# Mutating a nanobody against a Candida glabrata protein

The target was a protein from Nakaseomyces, listed as "Candida glabrata strain CBS138 chromosome L complete sequence".

Target sequence: MEYKDLLRVSDFIGSTLFIEIDDDRSLQGILVAVDCQMNLLLDHVHEHTKSIGSRTLGLVSVPQYTIKNIKISQAKFNALVDFKKELQRNIV

Starting nanobody (VHH), numbered sequentially along the chain: QVQLVESGGGLVQVGGSLRLSCVVSGSDLLLIRMGWYRQAPGKRREMVADIALNGSTDYAGSVKGRFTISRDNAKKTSYLQMNNVKPEDTGVYYCRLASFGTYWGQGTQVTVSS

This is the structural model for those sequences.
């Protein structure tokens, strides 16, 4: 059993995500909520459009079916896995 | 706990068809990209096809026009329809899930016989 297999979407709240919408547009922001349809609410959003450049958008709802890809830093992902492992050790 | 279960592998004759399925079960994850990789003996694992939440697909050049990937989000399942198979398609086919991390199935053998 790998502890990454125990992660849920809600475990990523508070993480900085890098979201690719299409080949031209991407978003970077902090995941603050997930709704029941798995749409993502991001805050402190910075949008980059390859042909135009960057802008700041603040709070953005990202519909799940617009998403091409999502990335998170390996360091943050590993930290979340380690935290899940520690929680499992402390369940009595 | 997240599990990826492949099915549909087996023996198929050259020019025939085979459909692979992969069901994701366990923990509730966002199924960002679902896809298939394959590995022949003595070769590196290579991408075959994948499909994103937004419906965007990507295919290896060697399978374009012959293989079709699809997904059923309600069933958390991806499908690889393999048509007009060739001996070069022989190998172990692995289901891959890209969520916030990467997850792999155990693999299913596809053998193309003449």

All structures and changes in binding described here were predicted by computation, and none was measured.

## N54I

In the starting design, the initial reference, CDR2 residue N54 lay against target T66, I67 and K68. It hydrogen-bonded to the backbone of target I21 and shared a main-chain hydrogen bond with I67. Following N54I, the predicted complex was far less stable. No reliable pose emerged, but a branched hydrocarbon was probably a poor substitute for a small amide beside polar backbone groups.

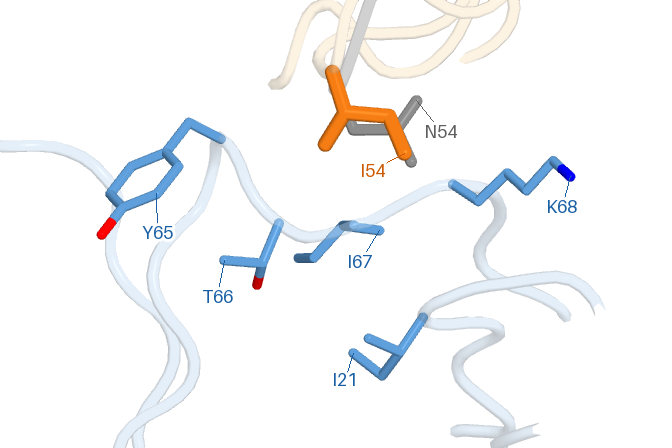
N54I beside target I21 and Y65 to K68, with the old side chain in gray, the new one in orange and target residues in blue. Throughout, dashed lines are the polar contacts of just the one model drawn; some don't hold up in repeat predictions, and the text doesn't count them.

## L53H

Next door in CDR2, L53 rested against target Q64 and Y65. Predicted binding after L53H was reduced.

Histidine touched the same residues. Elsewhere, binder L30 reached target V9 and the backbone of binder L31 bonded to target Q64, while binder S27, L29 and A52 lost their respective contacts with target L7, R8 and K68. The cost may have come from this rearrangement or from the more polar ring.

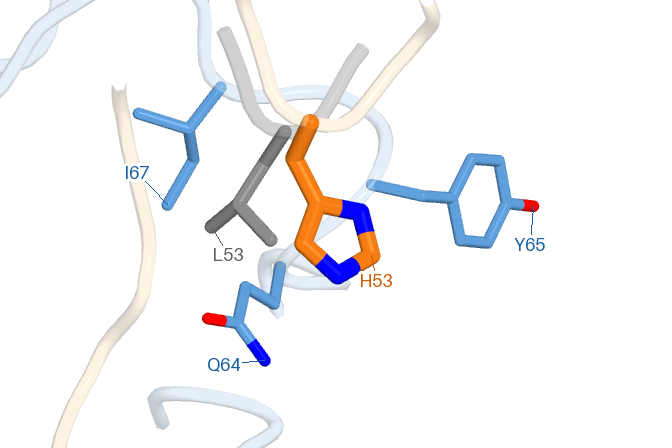
L53H with target Q64, Y65 and I67.

## N54M

Methionine replaced the CDR2 asparagine that bonded to the backbone of target I21 and I67. This variant was predicted to engage the target far less strongly than the reference did. It could not be placed with confidence, which suggested that flexibility did not compensate for losing the amide.

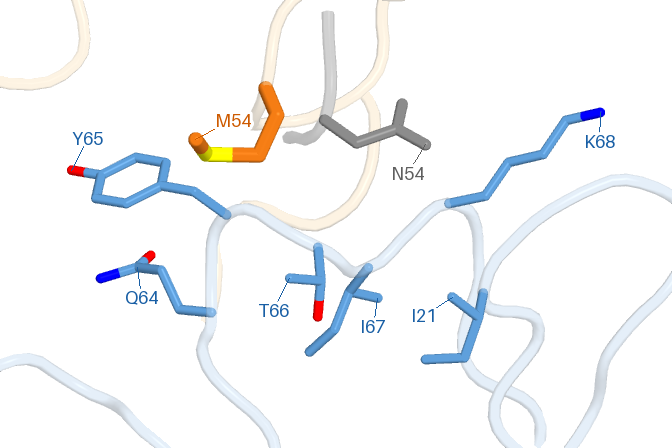
N54M laid onto the earlier design's pose, near target I21 and Q64 to K68.

## L30V

L30 in CDR1 sat against target M38, L40 and Q64. With valine there, the modelled complex was much less stable and had no dependable pose. Valine is shorter and branches closer to the backbone, so it may have failed to reach this largely hydrophobic patch.

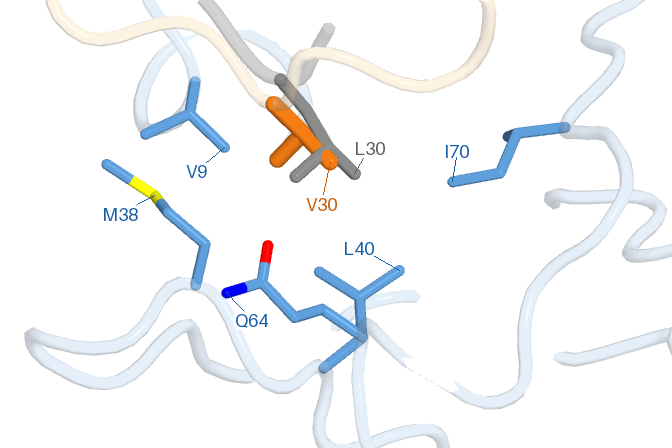
L30V among target V9, M38, L40, Q64 and I70.

## R33E

This mutation reversed the charge of CDR1 residue R33, which hydrogen-bonded to the backbone of target K68. Computed binding fell sharply, and the new contacts could not be trusted. Glutamate cannot donate a hydrogen bond to a backbone carbonyl as arginine can, a plausible reason for the loss.

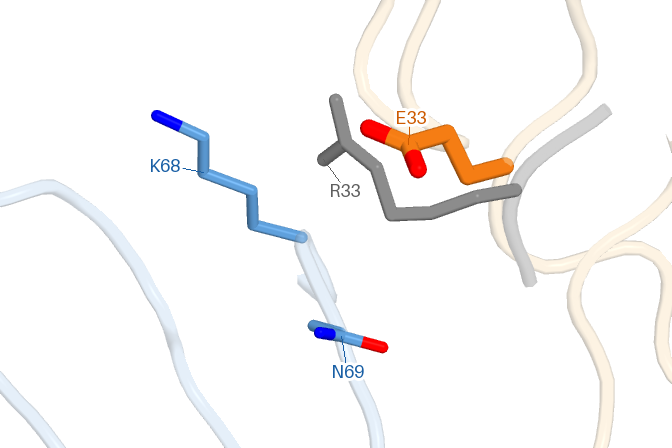
R33E next to target K68 and N69.

## I32W

I32 in CDR1 touched target N69 and I70. The tryptophan variant was predicted to bind much more weakly than the reference. No convincing arrangement was found, perhaps because the large indole did not fit a space suited to isoleucine.

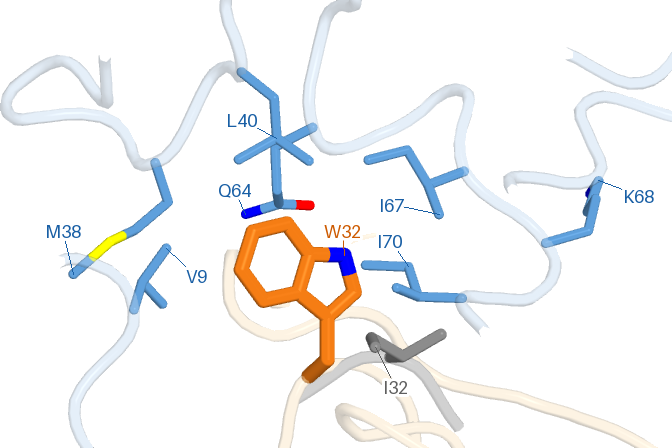
I32W surrounded by target V9, M38, L40, Q64, I67, K68 and I70.

## Y103V

Y103 in CDR3 leaned on target K4 and hydrogen-bonded to its backbone. Following Y103V, the predicted complex was about equally stable, and the reference kept its tyrosine.

Valine touched target L6 instead. Binder V2 also reached L6 but lost its main-chain bond with target D5, and the hydrogen bonding of binder S27 shifted from target L7 to R8. Gains and losses apparently balanced.

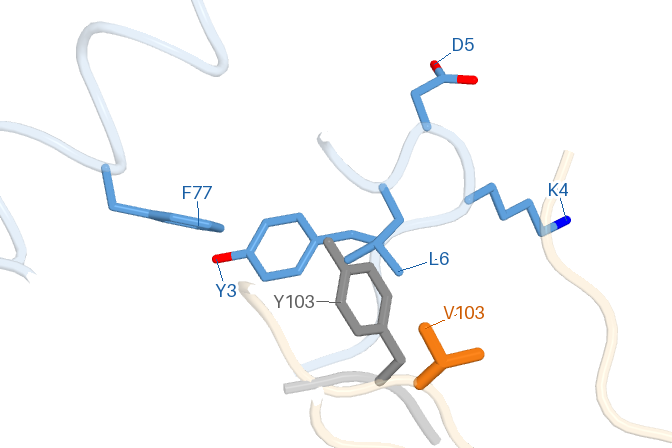
Y103V with target Y3 to L6 and F77.

## S27A

S27A removed a CDR1 hydroxyl that bonded to the backbone of target L7. Predicted binding was essentially unchanged, and the mutation was not carried forward.

Alanine only grazed target R8. Binder L53 and N73 gained contacts with target I67 and Y65, respectively, while interactions with target D5 and R8 were lost elsewhere. The serine's hydrogen bond seemed dispensable.

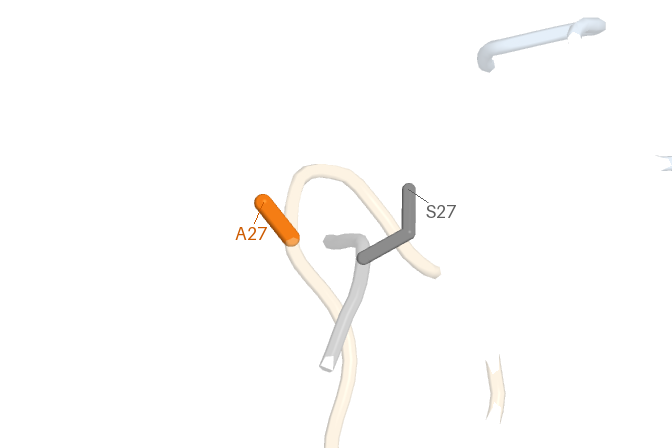
S27A with the old binder laid onto the new pose and no target residue close enough to draw.

## I32T

Threonine replaced the CDR1 isoleucine that contacted target N69 and I70. In the prediction, this variant engaged the target far less strongly than the reference did, and its position was uncertain. Threonine keeps the beta branch but is smaller and polar, so branching alone appeared insufficient.

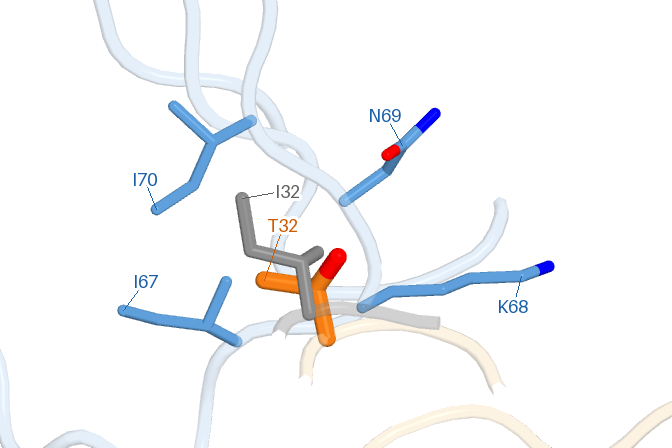
I32T beside target I67, K68, N69 and I70.

## L29P

L29 in CDR1 lay along target R8. Once it became proline, the computed complex was far less stable, with no well-defined pose. Proline restricts the backbone and removes its NH, so it may have distorted the loop carrying binder L30, I32 and R33.

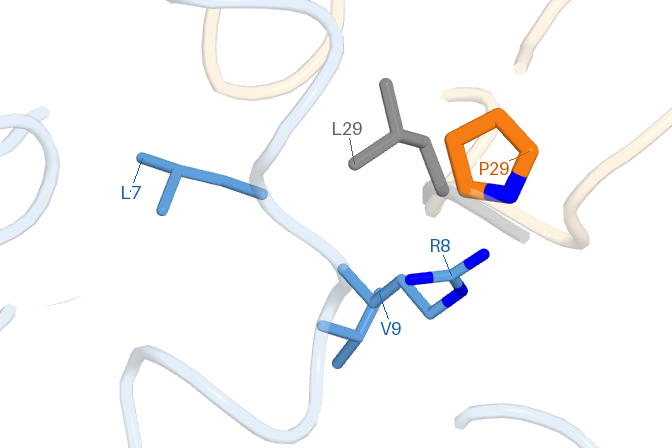
L29P near target L7, R8 and V9.

## N54L

Leucine took the place of the CDR2 asparagine that bridged target I21 and the T66 to K68 stretch. Expected binding dropped steeply, and no credible pose was obtained. Leucine roughly resembles asparagine in shape, so together with isoleucine and methionine it pointed to lost polarity as the likely problem.

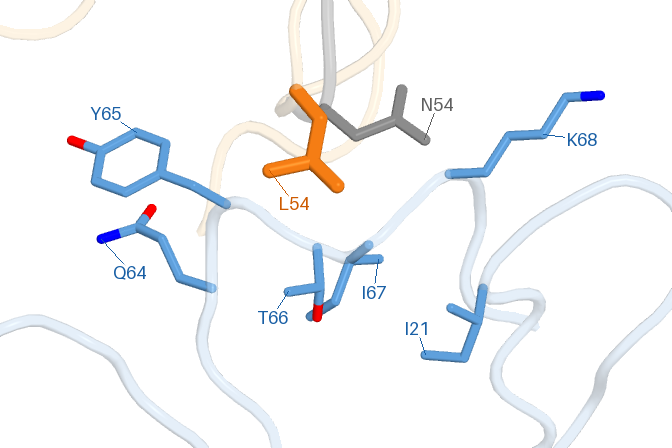
N54L laid onto the earlier design's pose, alongside target I21 and Q64 to K68.

## G101D

G101 in CDR3 made only glancing contact with target F77. The aspartate variant was predicted to engage the target more strongly than the reference did, and it became the new reference.

D101 formed a salt bridge with target K4 and rested against F77. Binder Q1 and D28 gained contacts with target L6 and V9, while binder S27, A52 and N54 lost theirs with target L7, K68 and T66, respectively. The likeliest benefit was the charge pair, made where there had been no side chain.

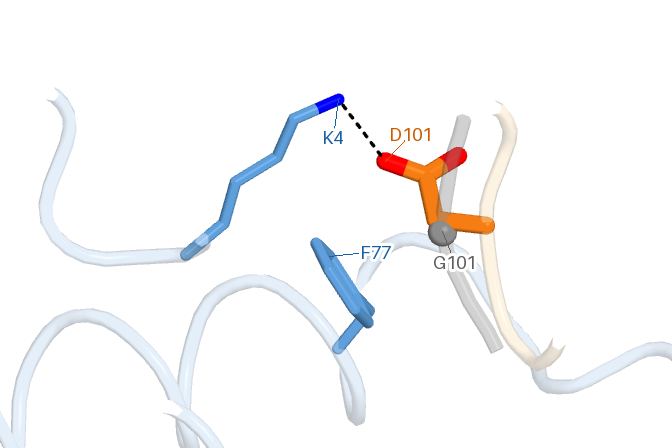
G101D with target K4 and F77.

## N54K

In the model of the G101D reference, CDR2 residue N54 just brushed target Y65. Following N54K, the predicted complex was less stable.

Lysine settled against Y65, but binder I32 lost target I70 and binder Q1 lost target L6. Polarity alone did not seem enough: a long, positive side chain may have shifted the binder in a way the compact amide did not.

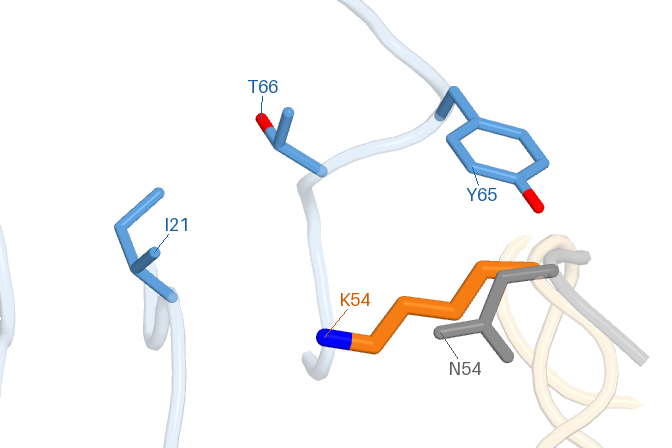
N54K near target I21, Y65 and T66.

## I32P

In this reference, I32 of CDR1 nestled against target I67 and I70. Modelled binding after I32P was greatly reduced. Proline merely skimmed target I67 and K68, so it probably gave up hydrophobic packing and may also have strained the loop.

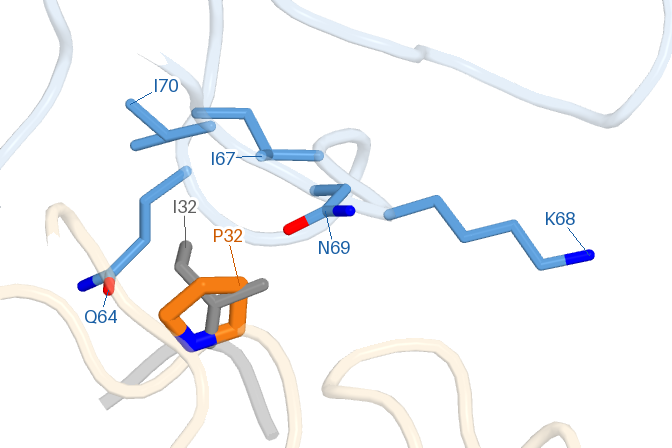
I32P with target Q64 and I67 to I70.

## R33M

R33 in CDR1 had only marginal contact with target K68 in the G101D reference. The methionine variant was predicted to hold the target far less strongly, and it yielded no reliable pose. So light a contact did not explain the loss, although this result and R33E both suggested a role for the guanidinium group.

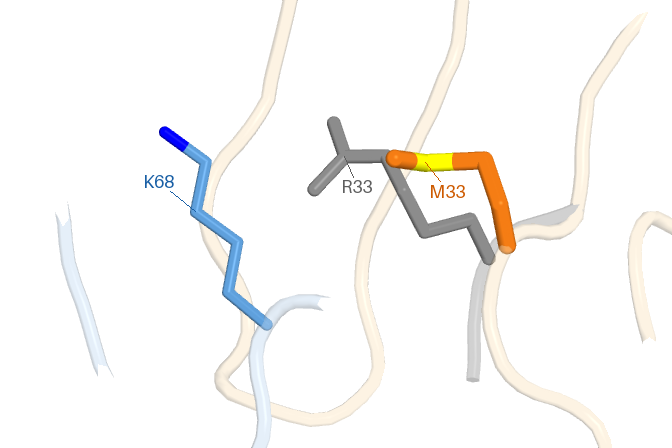
R33M beside target K68.

## Y103W

Y103 in CDR3 still lay against target K4. With tryptophan there, the computed complex was more stable, and this variant, which retained G101D, became the reference.

W103 kept the K4 contact and added a hydrogen bond to target D5. Binder L29 gained target L7 and V9, binder V2 changed how it bonded to D5, and binder Q1 lost target D5 and L6. The indole probably helped by offering both a broad face for the lysine's carbon chain and an NH for the aspartate, neither of which valine could supply.

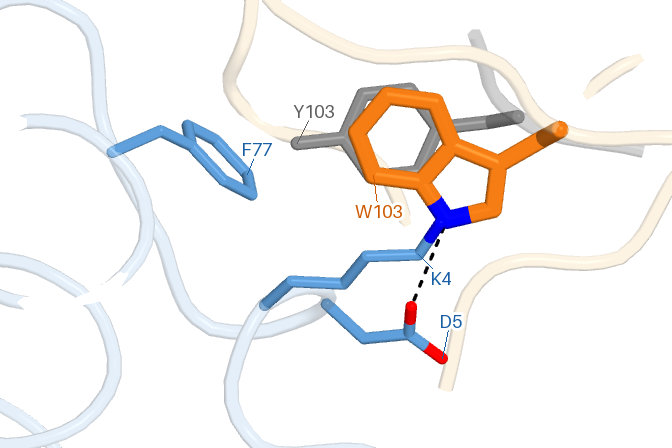
Y103W with target K4, D5 and F77.

## L30T

In the updated reference, CDR1 residue L30 contacted target M38 and Q64. Predicted binding after L30T was much weaker, leaving no trustworthy contacts to inspect. Like valine, threonine is short and beta-branched, which again suggested that leucine's reach and shape mattered.

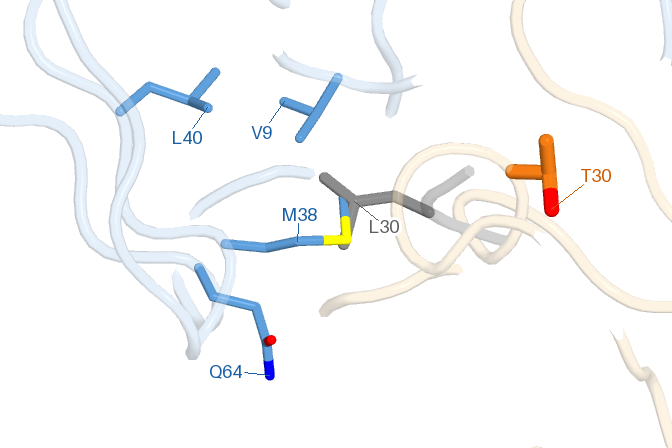
L30T among target V9, M38, L40 and Q64.

## I32L

I32 in CDR1 now touched target I67, N69 and I70, and leucine moved its branch point outward by one carbon. This variant was predicted to engage the target far less strongly than the reference did. Its placement was unresolved, but since size and hydrophobicity were preserved, the site probably depended on isoleucine's particular shape.

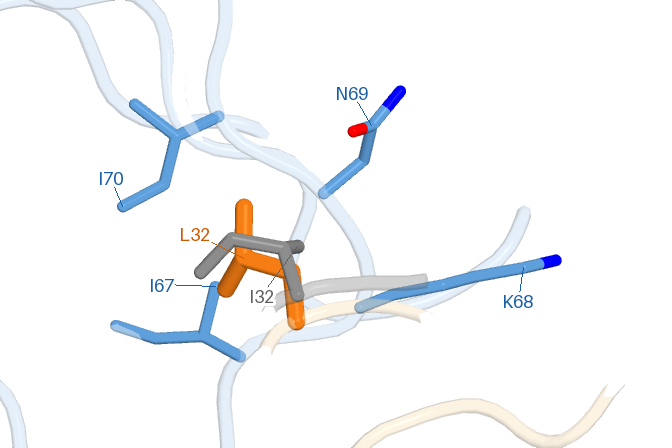
I32L next to target I67, K68, N69 and I70.

## The final design and what the predictions favor

The best design carried G101D and Y103W, and its predicted binding was far better than that of the start, with a confidently modelled interface.

Final sequence: QVQLVESGGGLVQVGGSLRLSCVVSGSDLLLIRMGWYRQAPGKRREMVADIALNGSTDYAGSVKGRFTISRDNAKKTSYLQMNNVKPEDTGVYYCRLASFDTWWGQGTQVTVSS

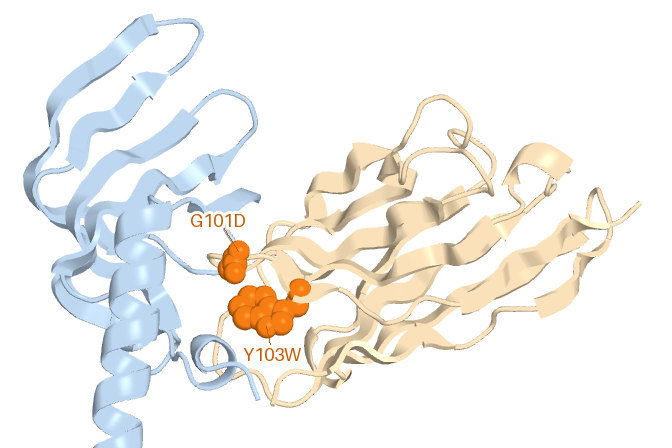
The whole final complex, with the target in pale blue, the binder in pale orange and the G101D and Y103W side chains as orange spheres.

Both gains came from CDR3, facing the target's N-terminal helix. There the predictions favor an aspartate at binder position 101 to pair with target K4, and a tryptophan at 103 to cover K4 and bond to D5. Binder F100 was never varied, but its contacts with target F12, L17, I70 and F77 suggested an aromatic anchor worth keeping.

In CDR1, they favor leucine at 29 against target L7 to V9, leucine at 30 against M38 and Q64, isoleucine at 32 against I67, N69 and I70, and arginine at 33 for the K68 backbone. Binder position 27 was more forgiving and accepted alanine. In CDR2, they favor leucine over histidine at 53, beside target Y65, and a compact, polar asparagine at 54, along target T66 to K68.

On these predictions, the binder changes to avoid are proline at 29 or 32, short beta-branched residues at 30, loss of the arginine at 33, and hydrophobic or long, charged side chains at 54. Position 32 is best left as isoleucine, since even leucine was a poor substitute.